The starting design was a 123-residue nanobody against a GNAT family acetyltransferase from Lentilactobacillus.

Target sequence: MAEVNIRVAEPEDAKDILNLLRQLETESDTFLVDADLSQITAEMEAHQIELINQTRTNFLGVAEYDGQLIGIVTVDEVDQNGEVGIAVLNEFQQNGIATALLDMSIDWAENYSQLTELILSVYVDNIAAVKLYRNFNFEVIATVSAKRAQYQMKRQLKKA

Starting nanobody: QVQLVESGGGLVQAGGSLRLSCAASGFTSKYARIGWYRQAPGKEREFVAAIRWADGITYYADSVKGRFTISRDNAKNTVYLQMNSLKPEDTAVYYCAVREKYIPLGPWSPAYWGQGTQVTVSS

All structures and outcomes here were inferred from computed models of the complex, not measured. Residues are numbered sequentially along each chain, not by an antibody scheme.

The nanobody set basic side chains against acidic ones: its R33 and R99 paired with target D79, R52 with target E83, and K101 with target D34 and D76. CDR2 lay against the target strand carrying Q150 and Q152, while P104 and L105 of CDR3 reached hydrophobic target residues, including L21, L37 and I40. This design was the first baseline.

## Step 1: K101→R + P104→L + W108→Y

In CDR3, K101 held its two salt bridges, P104 rested on target A35, L37 and I40, and W108 met target D76 and V78. When these mutations were introduced, the predicted complex was far weaker, and they were discarded. No reliable pose emerged, so contacts could not explain the loss, though replacing proline may have loosened the loop.

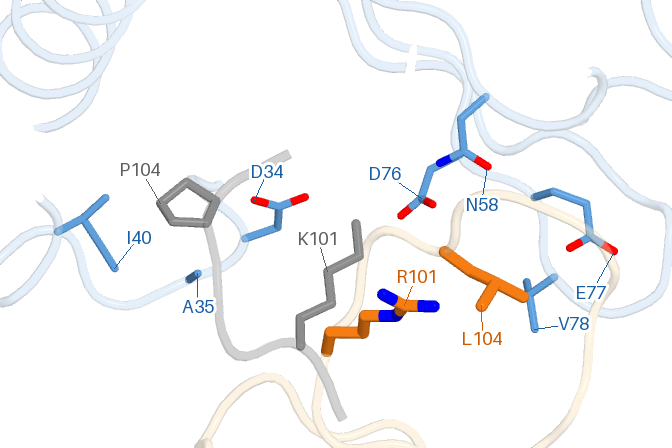
P104→L and K101→R overlaid on the earlier pose near target D34, I40 and D76, with old side chains gray, new ones orange and target residues blue. Here and below, any dashes link polar atoms that lie close in one sampled model; the description keeps to bonds found in a majority of the models.

## Step 2: R33→G + Y59→M

Binder R33 touched target V78 as well as D79, and Y59 hydrogen-bonded to target E83. This variant was predicted to bind far more loosely and could not be placed with confidence. Neither new side chain can reproduce those bonds to carboxylates, a plausible cause.

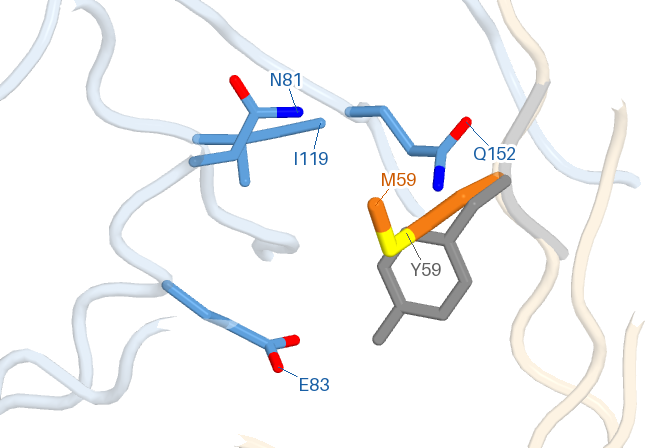
Y59→M overlaid on the earlier pose beside target E83 and I119.

## Step 3: Y102→E + P107→F + P110→D

Binder Y102 grazed target A35 and I40, P107 grazed target Q48, N58 and D76, and P110 had no stable contact. The modelled outcome was tighter binding, and this became the baseline.

F107 now lay against target L51, I52, T55 and N58, while E102 and D110 made no lasting contact. Covering hydrophobic helix residues with an aromatic ring probably helped, although that mutation was not tested alone.

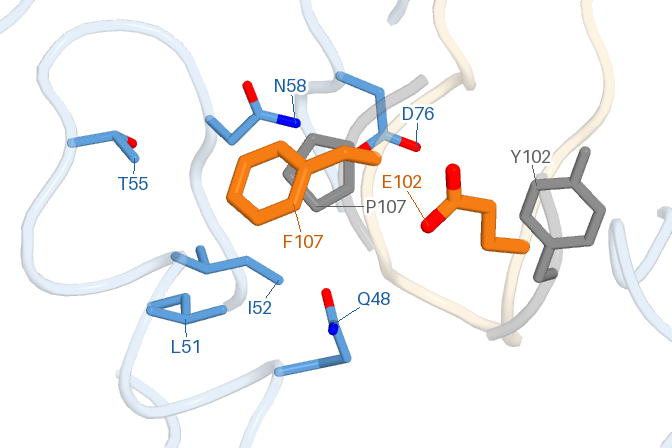
P107→F and Y102→E, with target L51, I52, T55 and N58.

## Step 4: E100→R + L105→G

Binder E100 had no regular partner, while L105 sat against target L21, L60 and I72. Predicted binding rose with these mutations, and both were carried forward.

G105 made a backbone hydrogen bond to target D34, P104 reached target L21, and F107 added target Q48. R100 found no partner. Glycine may have let the loop settle more closely, though the charge reversal could also have suited this acidic surface.

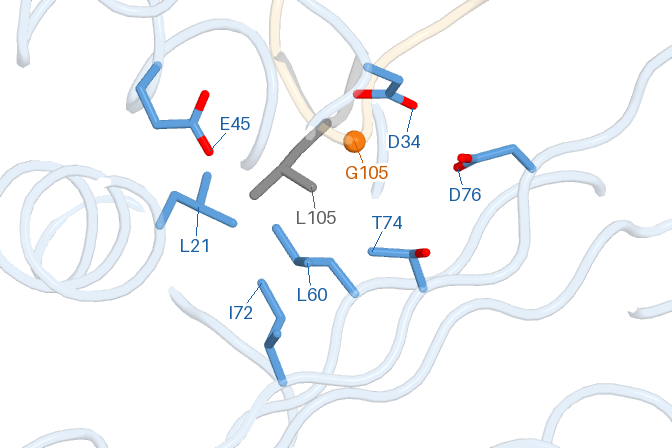
L105→G among target L21, D34, L60 and I72.

## Step 5: Y31→D + D55→H + T58→V

Binder Y31 covered target D34, A35 and D36, D55 skimmed target L32, A146 and Q150, and T58 had a backbone hydrogen bond to target Q152. The resulting nanobody was a looser predicted binder than the baseline.

H55 met target L32 and V58 met target V144, but D31 sat close to target D34, and G105 lost its backbone bond. Repulsion between the aspartates likely contributed.

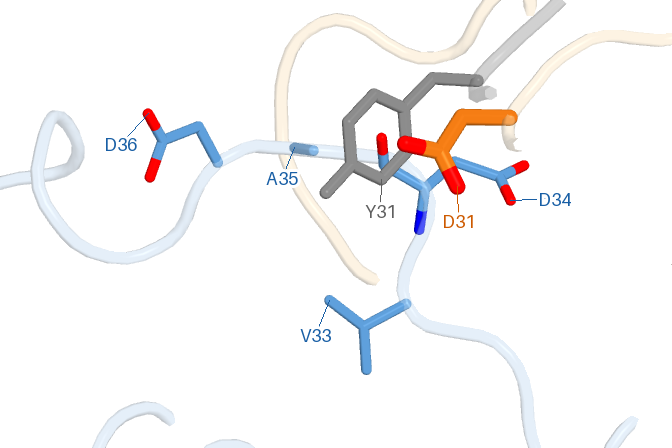
Y31→D beside target D34, A35 and D36.

## Step 6: T58→R + G105→H

Binder T58 and G105 made backbone hydrogen bonds to target Q152 and D34, respectively. With both replaced, the modelled complex was weaker.

R58 kept its bond, and H105 found target E45, Q48, L60 and T74. However, K101 fitted less closely against target D34 and D76, and P104 left target L21. The new contacts apparently did not repay the disturbance to existing ones.

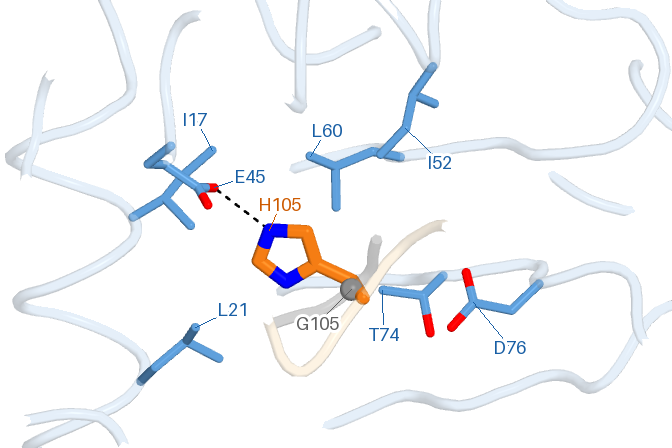
G105→H near target L21, E45, L60 and T74.

## Step 7: E102→Y + G105→L + F107→P

Three CDR3 positions reverted to their starting residues. E102 had brushed target A35 and I40, G105 had bonded to target D34, and F107 had covered the patch around target L51. The variant was expected to bind far more loosely, and its pose was uncertain. This suggested that the remaining mutations, R100 and D110, could not sustain the earlier gains alone.

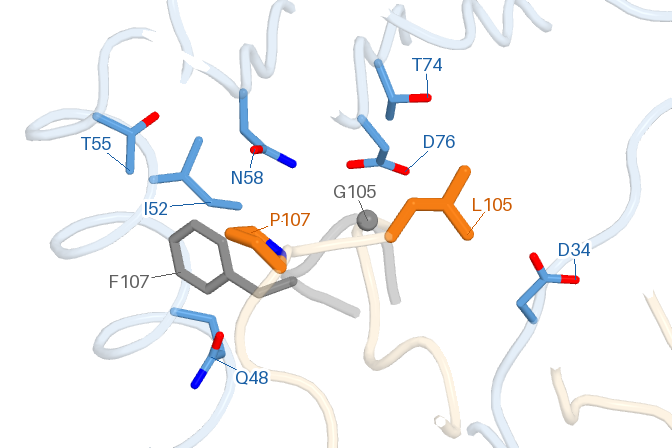
G105→L and F107→P, with target D34, Q48, I52 and N58.

## Step 8: R33→K + P104→A

Binder R33 engaged target V78 and D79, while P104 nestled among target L21, A35, L37 and I40. The computed outcome was far looser binding.

K33 kept the salt bridge but not the V78 contact, and A104 only brushed target L21 and A35. The bonds from R99 to target D79 and from G105 to target D34 also disappeared. Side-chain shape seemed to matter even with charge preserved.

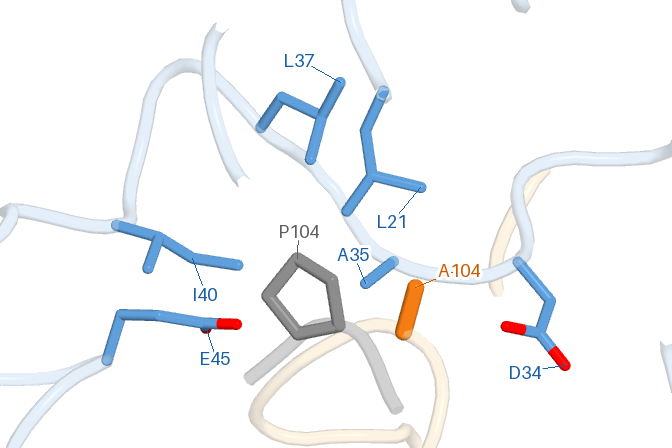
P104→A among target L21, A35, L37 and I40.

## Step 9: R33→P + F107→Y

Binder R33 paired with target D79, and F107 contacted target Q48, L51, I52, T55 and N58. Given these mutations, predicted binding dropped.

The nanobody adopted a different pose, with P33 on target Q48 and Y107 near target L21, F31 and L60, hydrogen-bonding to target E45. Losing the arginine anchor, gaining a hydroxyl, or both may have driven the shift.

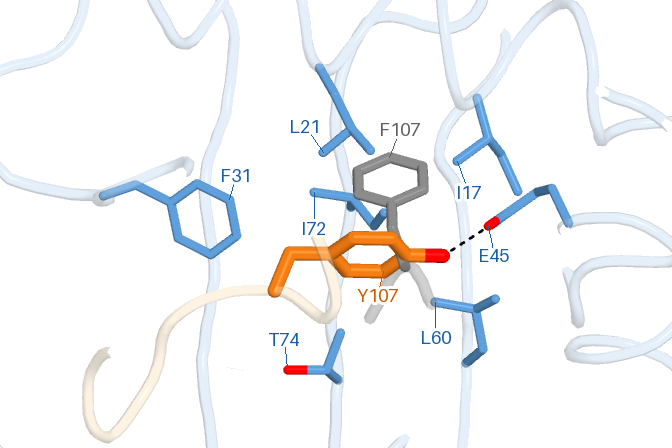
F107→Y near target L21, F31, E45 and L60, with the old binder overlaid on the new pose.

## Step 10: K101→N + G105→F

Binder K101 bridged target D34 and D76, and G105 also bonded to that D34. This pair gave a far looser predicted binder, with no dependable pose. Asparagine cannot form salt bridges, and phenylalanine may have crowded the loop, but their effects could not be separated.

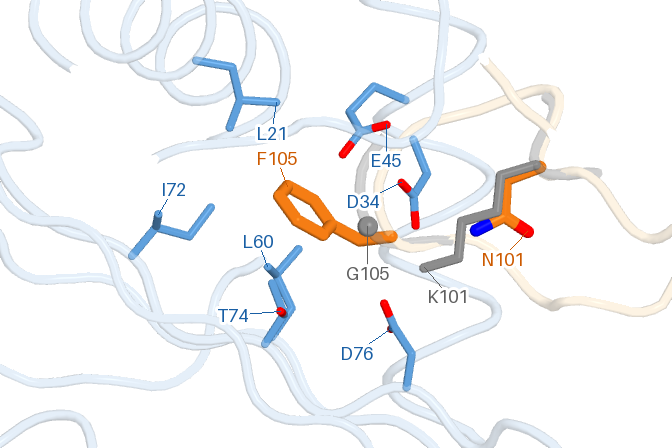
G105→F and K101→N, with target L21, D34 and D76.

## Step 11: R52→S + F107→Y

Binder R52 formed a salt bridge with target E83, while F107 lay over target L51 and I52. When both were mutated, the complex was predicted to be much weaker. Its geometry was unresolved, although losing the charge opposite E83 was one plausible cost.

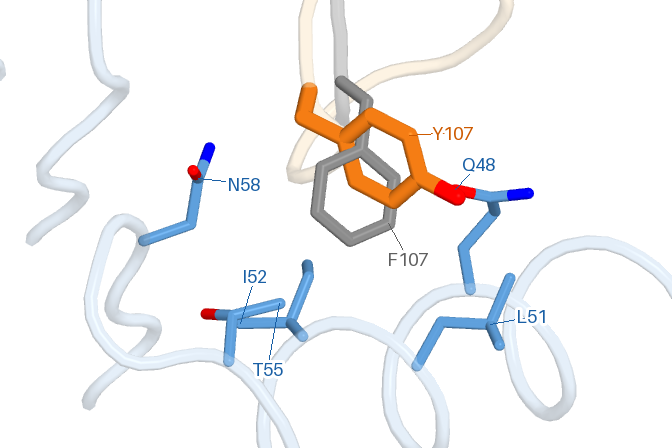
F107→Y beside target L51, I52 and T55.

## Step 12: T58→Y + F107→Y

Binder T58 had its backbone bond to target Q152, and F107 occupied its usual patch. With two tyrosines, the nanobody was expected to bind far more loosely. No trustworthy pose showed why; either bulk at position 58 or the hydroxyl at 107 could have interfered.

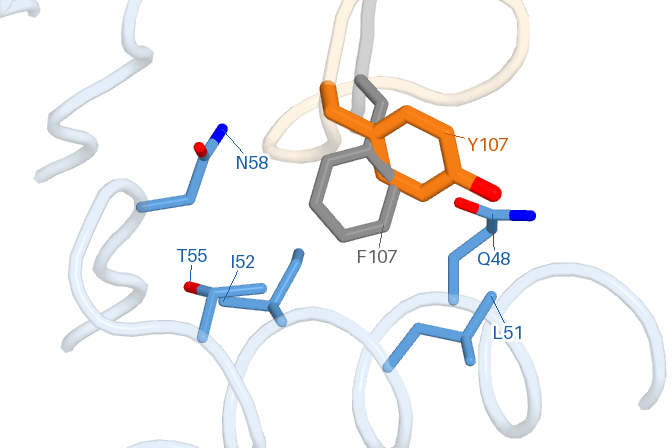
F107→Y with target Q48, I52 and N58.

## Step 13: Y31→P + G106→P

Binder Y31 lay along target D34 to D36, and G106 lightly touched target Q48, I52, N58 and D76. The prediction was far looser binding, without a convincing placement. Proline restricts the backbone and removes its amide hydrogen, so either loop may have lost its binding shape.

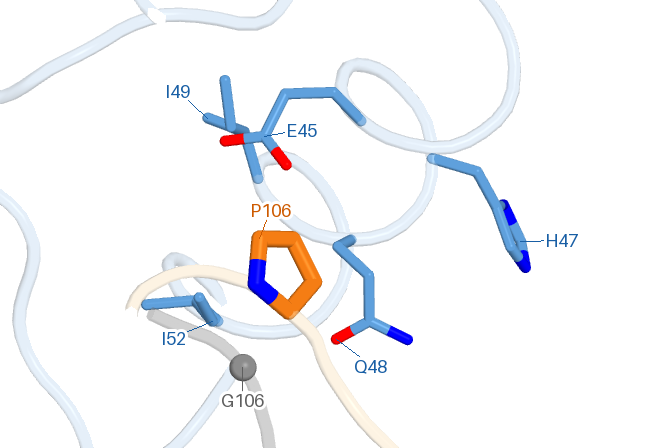
G106→P overlaid on the earlier pose near target Q48 and I52.

## Step 14: I57→L + F107→Y

Binder I57 rested on target S121, V144, Q150 and Q152, and F107 on the patch around target L51. Modelled binding fell sharply with these conservative mutations.

L57 lost target Q152, Y107 retained only target N58, and R99 and G105 lost their bonds. Every variant containing Y107 had fared worse, suggesting that the hydroxyl suited this patch poorly, though it always came with another mutation.

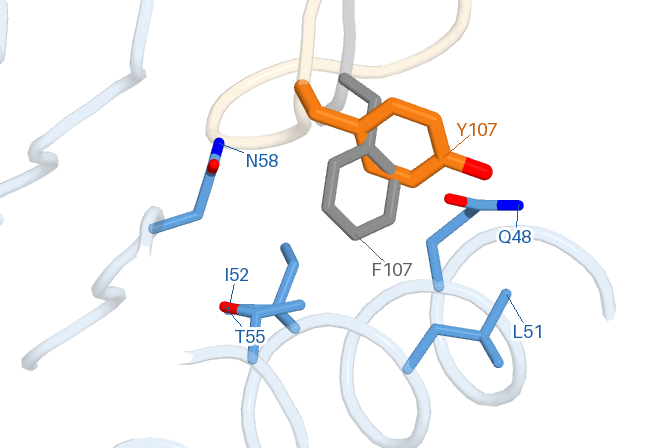
F107→Y near target Q48, L51, I52 and N58.

## Step 15: S29→F + I57→M

Binder S29, in CDR1, had no persistent contact, while I57 touched target S121, V144, Q150 and Q152. The result was a tighter predicted binder, and both mutations were kept.

M57 retained the same partners, and F29 gained none. R52 added a hydrogen bond to target S121, while Y59 lay less closely against target E83. Flexible methionine may have eased the fit of CDR2, but the contacts did not clearly explain the gain.

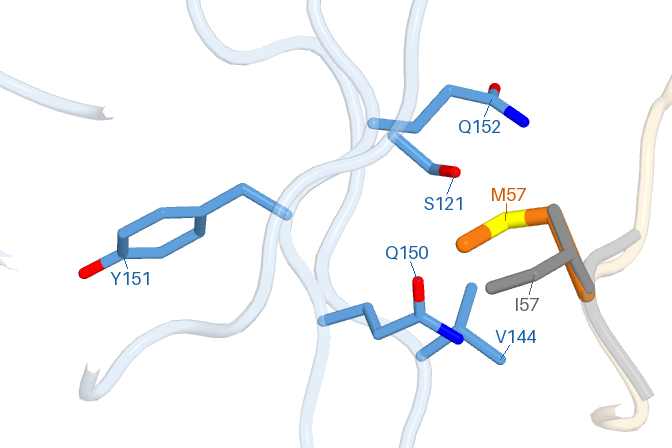
I57→M against target S121, V144, Q150 and Q152.

## The resulting design

Step 15 gave the best design, predicted to bind far more tightly than the start. It carried S29→F + I57→M + E100→R + Y102→E + L105→G + P107→F + P110→D, and its interface was modelled with confidence.

Final nanobody: QVQLVESGGGLVQAGGSLRLSCAASGFTFKYARIGWYRQAPGKEREFVAAIRWADGMTYYADSVKGRFTISRDNAKNTVYLQMNSLKPEDTAVYYCAVRRKEIPGGFWSDAYWGQGTQVTVSS

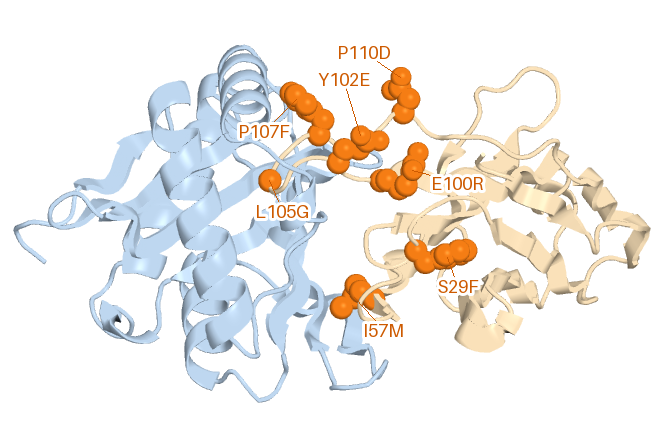
The whole final complex, with the target pale blue, the binder pale orange and side chains that differ from the start as orange spheres.

The predictions favored basic side chains opposite the target's acids: binder R33 and R99 at D79, R52 at E83, and K101 at D34 and D76. Around these, they favored Y31 over the target's D34 loop, Y59 bonded to target E83, and hydrophobic M57 against the target's strands. In CDR3, they favored proline at 104 beside target L21 and L37, glycines at 105 and 106, and phenylalanine at 107 over target L51 and I52.

They disfavored variants that removed the basic anchors, placed an acid at binder position 31, enlarged 105, replaced T58 or P104, or put tyrosine at 107. Because mutations always came in groups, each single-position preference remains an inference.